Changing a nanobody against a Sinomicrobium response regulator

The target is a response regulator receiver domain-containing protein from Sinomicrobium, possibly just one domain of it: MSLKVLVIEDDVVFCRLLTKYLNNNQILTKDAQSAAQAREILAAEQFDFIITDYKLPDQDGLSVLEGIKDGPNKNAKTLLMSRFKEDDMVSRARELGVLDFVQKPIKPNELLVLLEKLK

The starting binder is a 118-residue nanobody (VHH): EVQLVESGGGLVQPGGSLRLSCAASGYDFDSYIMGWYRQAPGKGREFVAAITYGGITLYADSVKGRFTISRDNSKNTVYLQMNSLRAEDTAVYYCAAQAFGGRDVKYWGQGTQVTVSS

In silico complex, binder last:
């Protein structure tokens, strides 16, 4: 069964290339470049995984994850991407049930292994 | 020392072709997104094309179908084949390297001028 994943990342080049990589590996993947765009997609579609960058141009990625509890993605598995782990960020992620932390820069094959492990 | 050195720019008539090369040295770029950006006079630098080490490509809509990015990992070299050139393709073209998952381009070349003019 193919996984469905939303990638939330404002760096368009990285986001689109990561999305293509996952799709080429039989993981149905959509992308969003802002918290607002992500919220529109998450209101309309259900995903197995949501992988979000912490820093987004409008709001942080954890605020998007706070909002999913009231919609079709309340049971989606969530991962947070960041360059750095900070105490407040880690505490918020754990309270929101984030399954794991993906430290940037990312090795794409390691992300595939992680998704397989967590599915 | 990391260096990105572009070549292959020049003057060409509309409808013509050019091939740009970017030789990368001084570091192992196998985890880098390699790409091309361009800057026309009076405008900001804009994305043209990118390629991963494994060959996955991305193109700006304005060049899709006309430009082809490729890389020769054994030579640490990235190419941009530009076909069906138009006046609006006139710009300085920059080779770029961005770590996969990095926020910004980490290394820029010095640029090569492409001029499309009758």
């Amino acid at each position: 069964m193919s996984l469905k994943v939303l990638v939330i990342e404002d760096d368009v080049v990285f986001c689109r290339l990561l999305t293509k990589y996952l799709n080429n590996n039989q993981i149905l993947t959509k992308d969003a470049q802002s918290a607002a765009q992500a919220r529109e997609i998450l209101a309309a579609e259900q995903f197995d995984f949501i992988i979000t960058d912490y820093k987004l141009p409008d709001q942080d990625g954890l605020s998007v994850l706070e909002g999913i509890k009231d919609g079709p993605n309340k049971n989606a598995k969530t991962l947070l991407m960041s360059r750095f782990k900070e105490d407040d960020m880690v505490s918020r992620a754990r309270e929101l049930g984030v399954l794991d932390f993906v430290q940037k820069p990312i090795k794409p094959n390691e992300l595939l292994v992680l998704l397989e492990k967590l599915k | 020392e990391v260096q990105l050195v572009e070549s292959g720019g020049g003057l060409v008539q509309p409808g013509g072709s050019l091939r740009l090369s970017c030789a990368a040295s001084g570091y192992d770029f196998d985890s880098y997104i390699m790409g091309w950006y361009r800057q026309a006079p009076g405008k900001g630098r804009e994305f043209v094309a990118a390629i991963t080490y494994g060959g996955i490509t991305l193109y700006a809509d304005s060049v899709k179908g006309r430009f082809t990015i490729s890389r020769d990992n054994s030579k640490n070299t990235v190419y941009l084949q530009m076909n069906s050139l138009r006046a609006e393709d006139t710009a300085v073209y920059y080779c770029a390297a961005q770590a996969f998952g990095g926020r910004d381009v980490k290394y820029w070349g010095q640029g090569t001028q492409v001029t499309v003019s009758s």

The site includes the target's helical residues V13, F14, R16, L17, L18, K20, Y21, N24 and P108, and its loop residues D10, D11, R83 and K104 through K107. Numbering is sequential along each chain, with no antibody scheme applied. All structures and binding outcomes here are computed, not measured. Each design changes the current lead, initially the starting nanobody, and is compared with it.

Design 1. Does F100W in CDR3 improve predicted binding? Result: Yes, it improves. Tryptophan keeps phenylalanine's contacts with target F14, L17, L18, I106 and P108, plus the backbone hydrogen bond to I106, and binder A99 now meets target P105. The larger ring probably fills this hydrophobic patch better. This becomes the current lead.

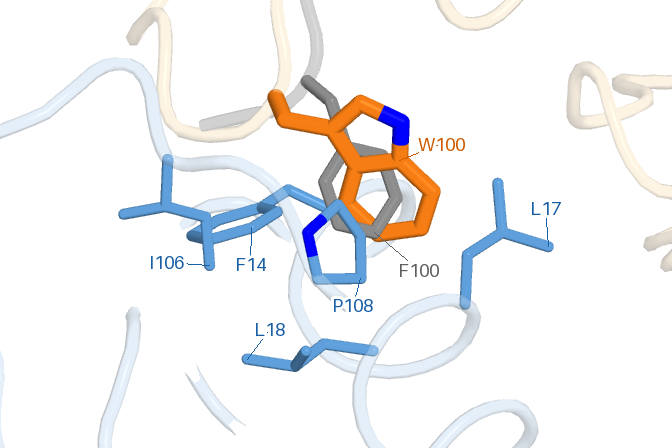
F100W beside target F14, L17, L18, I106 and P108, with the old side chain gray, the new one orange and target residues blue. Each close-up shows one of several predicted models, with close polar atoms joined by dashes; the text counts only contacts that most of the models share.

Design 2. Is predicted binding lower or higher after L58Y in CDR2? Result: Much lower. Tyrosine retains leucine's contacts with target V13, R16 and L17 and also reaches V12. However, binder G101 loses its backbone hydrogen bond to target K104, and binder R103 its salt bridge to target D10. The ring may fit poorly against the helix. L58 stays.

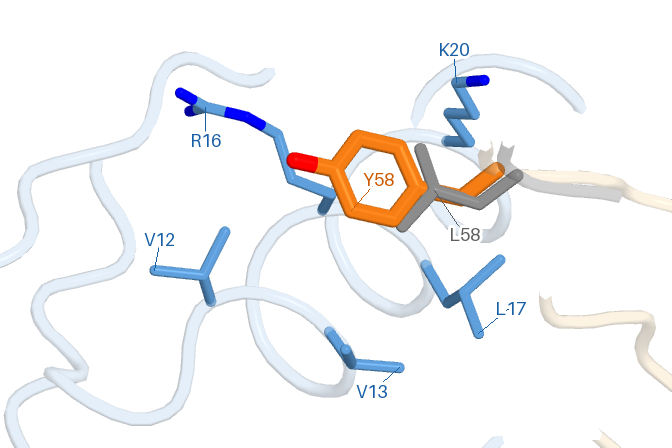
L58Y with target V12, V13, R16, L17 and K20.

Design 3. Should T52R in CDR2 be avoided? Result: Yes, predicted binding drops sharply. Threonine rests against target L17, whereas the arginine version cannot be placed reliably. A long, charged side chain probably suits this hydrophobic spot badly. T52 stays.

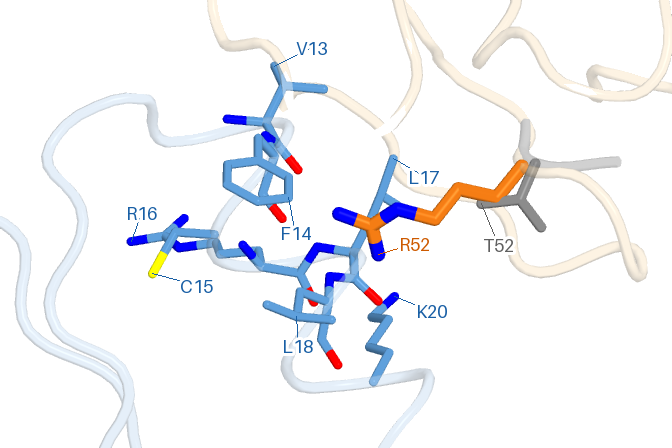
T52R laid onto the earlier design's pose, with target V13 through L18 and K20.

Design 4. Tighter or looser predicted binding after I33T in CDR1? Result: Far looser. Isoleucine touches target L17, and with threonine the binder's placement becomes uncertain. A smaller, more polar residue likely covers that leucine less well. The change is dropped.

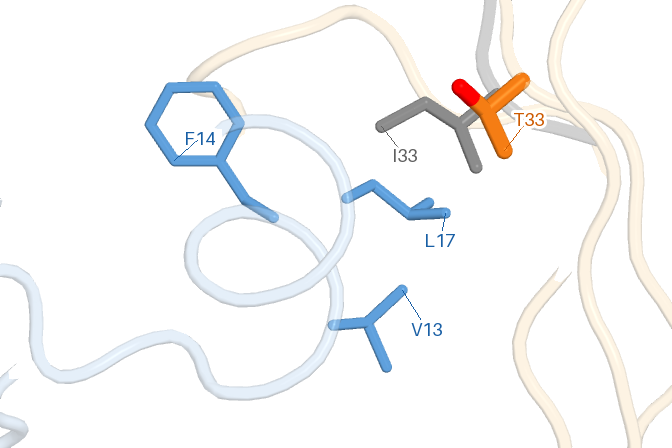
I33T near target V13, F14 and L17.

Design 5. Are A50T and L58F in CDR2, with G102L in CDR3, likely to make the binder stickier? Result: No, it is predicted to be far less sticky. Beforehand, binder A50 grazes target V13 and L17, binder L58 lies against target V13, R16 and L17, and binder G102 brushes target D11 and R83. Afterward, no dependable arrangement emerges. Each change adds bulk, but none can be singled out, and none is kept.

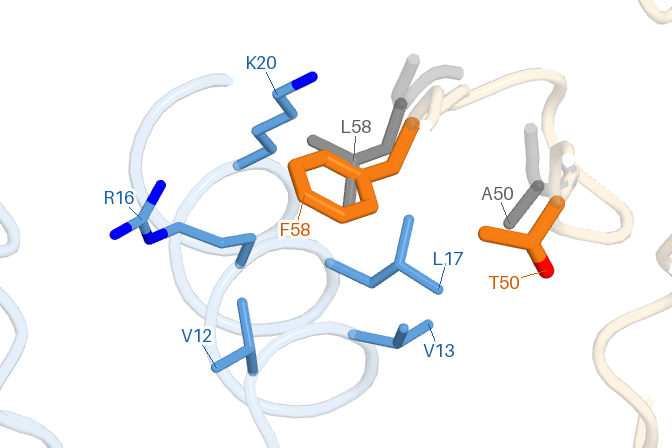
L58F and A50T with target V12, V13, R16, L17 and K20.

Design 6. Compared with the current lead, does G102A in CDR3 improve predicted binding? Result: No, it declines steeply. Glycine makes only glancing contact with target D11 and R83, and alanine keeps just the touch on D11. So small a difference does not explain the decline. The current lead stands.

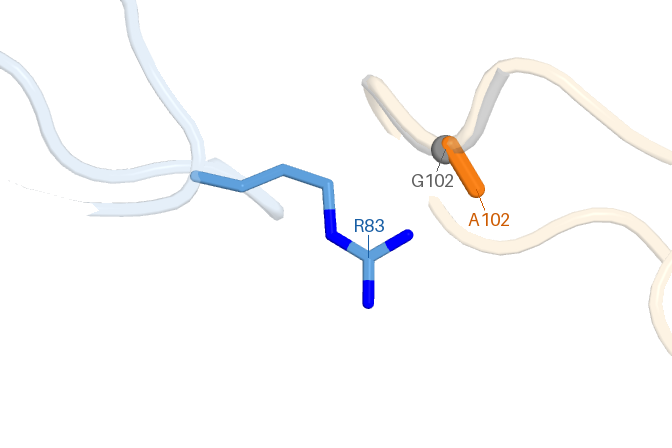
G102A near target R83.

Design 7. Is predicted binding lower or higher after I33Y in CDR1, with G101Y and D104H in CDR3? Result: Much lower. Binder Y33 adds target V13 and F14 to the L17 contact. Binder Y101 meets target P105 but gives up the hydrogen bond to target K104. Binder H104 hydrogen-bonds to target R83, where aspartate had no steady partner. Meanwhile, binder A99 loses target P105, and binder W100 no longer nestles against target I106. Disturbed CDR3 packing may outweigh the gains, and all three changes are dropped.

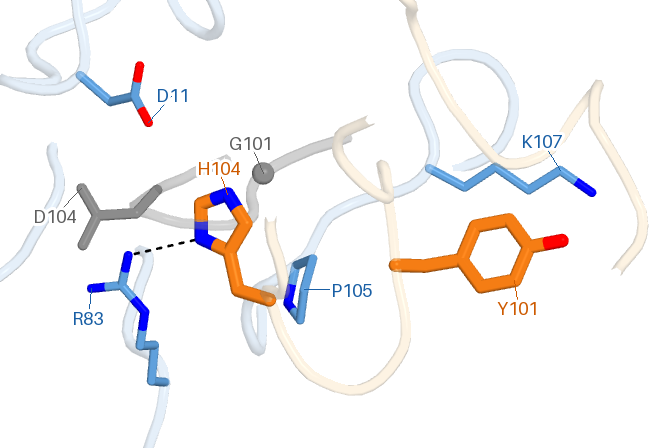
G101Y and D104H with target D11, R83, P105 and K107, the old binder laid onto the new pose.

Design 8. Should I33F in CDR1 be avoided? Result: No, it boosts predicted binding. Phenylalanine covers target V13 as well as L17, plausibly burying more hydrophobic surface. The gain comes despite the loss of binder G101's hydrogen bond to target K104 and binder R103's salt bridge to target D10. The current lead now carries I33F and F100W.

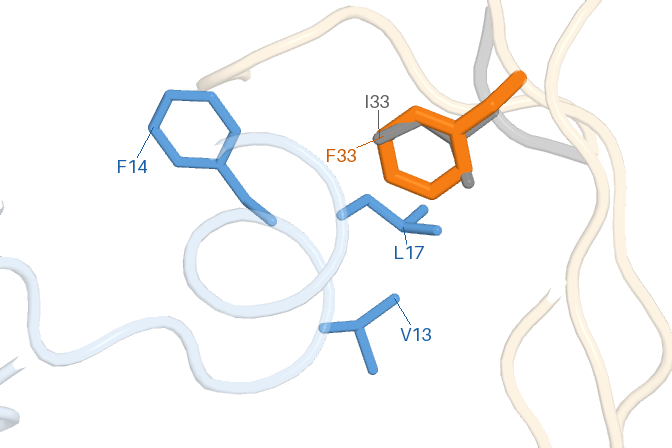
I33F beside target V13, F14 and L17.

Design 9. Tighter or looser predicted binding after Q98R in CDR3? Result: Neither, really. Glutamine's hydrogen bond to target D11 becomes a salt bridge. The added attraction may be offset by the cost of pulling charged groups away from water. The current lead keeps Q98.

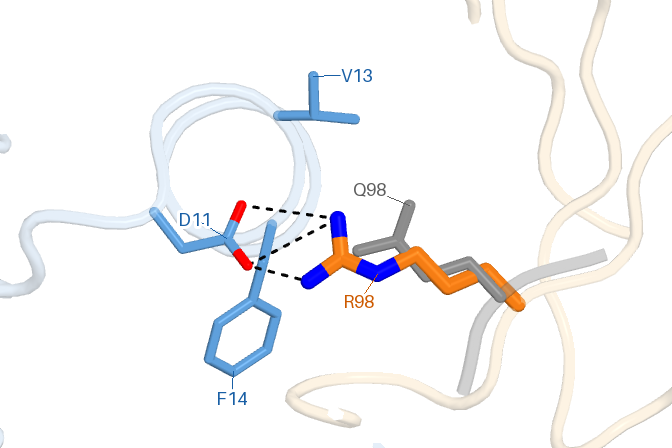
Q98R with target D11, V13 and F14.

Design 10. Is A50L in CDR2 likely to make the binder stickier? Result: No, likely far less sticky. Alanine only skims target V13 and L17, yet leucine leaves the model unsure where the binder sits. Light contact need not mean spare room, and leucine probably crowds the helix. A50 stays.

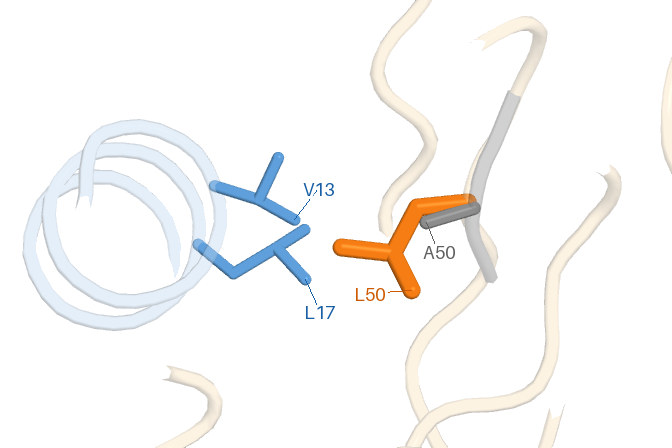
A50L laid onto the earlier design's pose, with target V13 and L17.

Design 11. With F33 now present, does L58Y improve predicted binding? Result: No, it declines markedly. Tyrosine again adds target V12 to the contacts with V13, R16 and L17. This time nothing is lost elsewhere, so the contacts leave the decline unexplained. Both attempts suggest that leucine's shape fits better, and it stays.

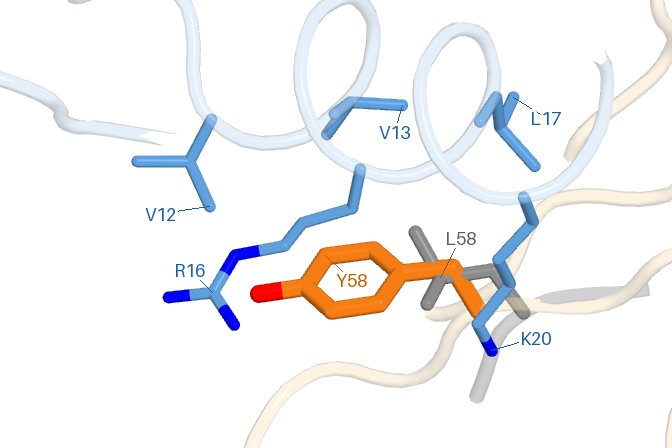
L58Y in the F33 background, with target V12, V13, R16, L17 and K20.

Design 12. Is predicted binding lower or higher after Q98R, G102I and D104E, all in CDR3? Result: Higher. Binder R98 replaces a hydrogen bond to target D11 with a salt bridge. Binder I102 settles against target R83, K104 and P105, where glycine only brushed D11 and P105. Binder E104, longer than the unpaired aspartate, forms a salt bridge with target R83. Binder G101 regains its hydrogen bond to target K104, and binder R103 no longer sits near the like charge of target R83. Q98R alone is neutral, so the gain probably involves the other changes, whose shares cannot be separated. All three join the current lead.

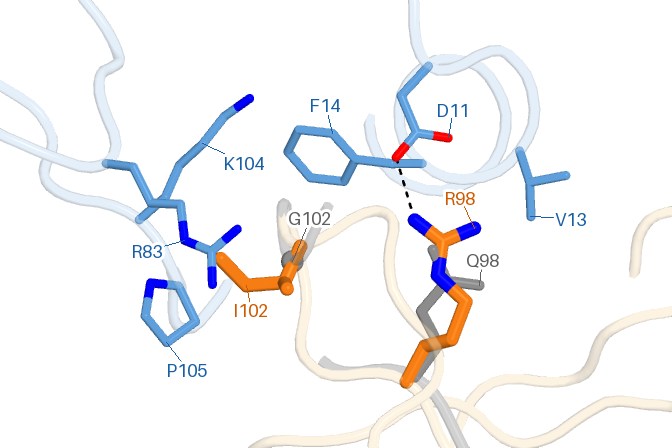
G102I and Q98R with target D11, V13, F14, R83, K104 and P105.

Design 13. Should the combination of D28N in CDR1, I56T in CDR2 and G101L in CDR3 be avoided? Result: Yes, predicted binding falls heavily. In the current lead, binder D28 grazes target K107, binder I56 leans on target K20 and Y21, and binder G101 hydrogen-bonds to target K104. The new version has no trustworthy placement. Lost charge, lost hydrophobic surface or crowding at the glycine could each contribute. None is kept.

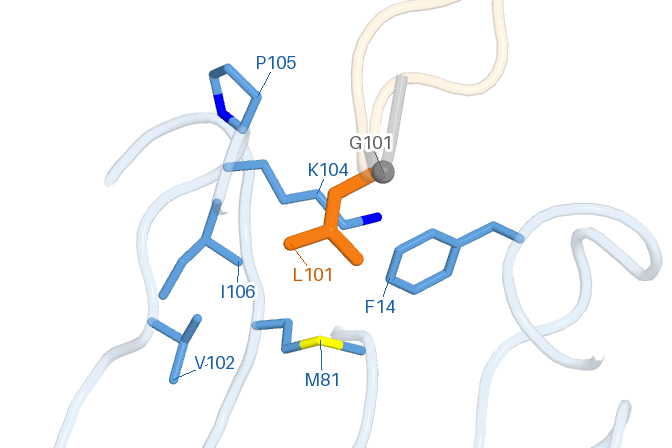
G101L with target F14, M81, V102, K104, P105 and I106.

Design 14. Tighter or looser predicted binding after R98H in CDR3? Result: Much looser. Arginine pairs with target D11, while the histidine version finds no convincing fit. Uncharged glutamine serves about as well as arginine in an earlier background, so histidine's shorter reach and rigid ring may matter more than the lost charge. R98 stays.

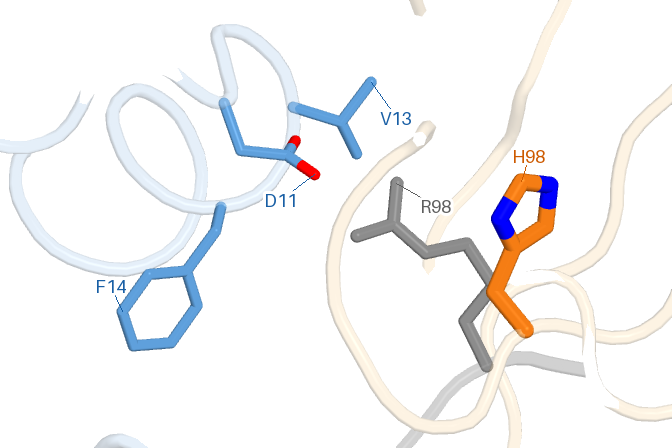
R98H near target D11, V13 and F14.

Design 15. Are I56V in CDR2, with W100M and R103H in CDR3, likely to make the binder stickier? Result: No, likely much less sticky. Binder V56 preserves the contacts with target K20 and Y21. Binder M100 keeps target F14 and I106, including the backbone bond, but loses L17, L18 and P108. Binder H103 still touches target D11 but lacks arginine's salt bridge to D10. The two CDR3 losses are plausible causes, though neither is isolated. The current lead stands.

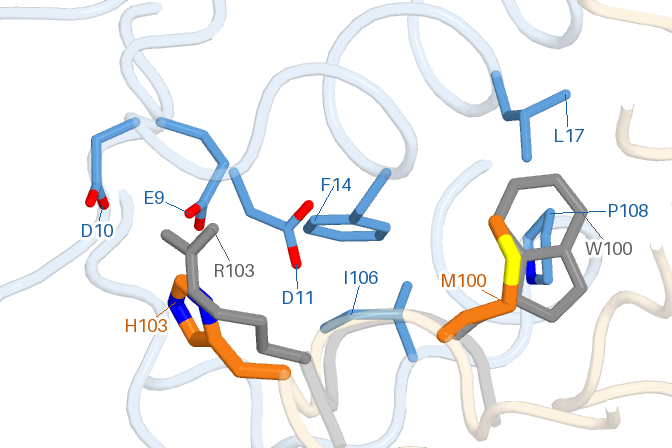
W100M and R103H with target E9, D10, D11, F14, L17, I106 and P108.

Design 16. Compared with the current lead, does I102W in CDR3 improve predicted binding? Result: No, it declines. Tryptophan touches the same target residues as isoleucine, R83, K104 and P105, so the contacts offer no clear reason. Its broad ring may fit less comfortably. I102 stays.

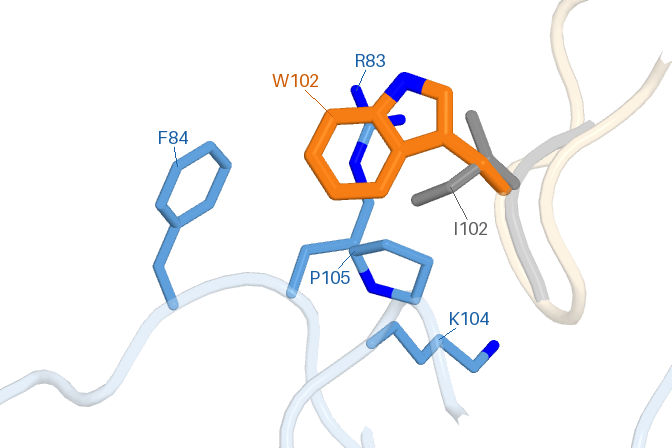
I102W with target R83, F84, K104 and P105.

Design 17. Is predicted binding lower or higher after A50I in CDR2, with W100L and I102T in CDR3? Result: Far lower. Beforehand, binder A50 skims target V13 and L17, binder W100 fills the patch around target F14 and I106, and binder I102 lies along target R83, K104 and P105. The changed binder cannot be positioned with confidence. Crowding at 50 and reduced CDR3 packing are both possible, and none of the changes is kept.

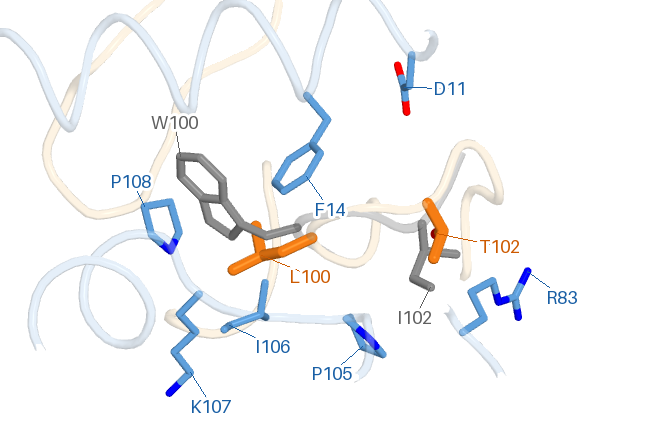
W100L and I102T with target D11, F14, R83, P105, I106, K107 and P108.

The best overall is design 12, carrying I33F, Q98R, F100W, G102I and D104E. Its interface is confidently modelled, and it is predicted to bind far better than the starting nanobody: EVQLVESGGGLVQPGGSLRLSCAASGYDFDSYFMGWYRQAPGKGREFVAAITYGGITLYADSVKGRFTISRDNSKNTVYLQMNSLRAEDTAVYYCAARAWGIREVKYWGQGTQVTVSS

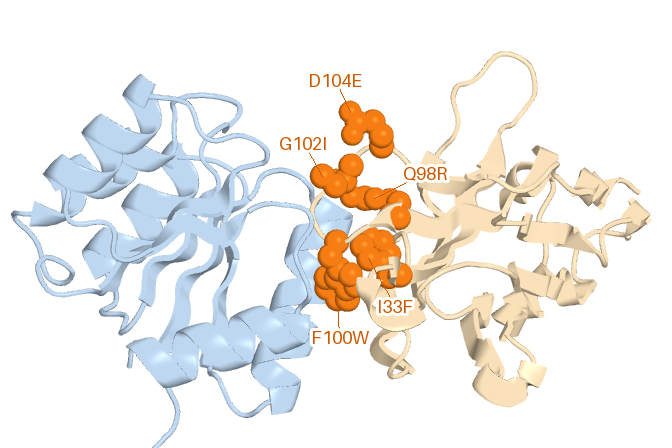
The final complex, with the target pale blue, the binder pale orange and side chains that differ from the start as orange spheres.

For this target, the predictions favor a hydrophobic center with charged pairs alongside. Binder position 100 needs a large aromatic, preferably tryptophan, against target F14, L17, L18, I106 and P108. Phenylalanine suits binder position 33, covering target V13 and L17 with help from binder F47, T52 and L58. Binder I56 and T57 extend the interface toward target K20 and Y21.

Along the target's loops, the favored CDR3 sets A99 and I102 against target P105 and uses G101's backbone to bond with target K104. Binder R98, R103 and E104 pair with target D11, D10 and R83 respectively, although Q98R brings no predicted gain alone.

The predictions argue against enlarging binder A50, and against threonine at 33, arginine at 52, tyrosine at 58, histidine at 98, and alanine or tryptophan at 102. Replacing binder G101 or shrinking W100 also looks unfavorable, though that evidence comes only from combined changes.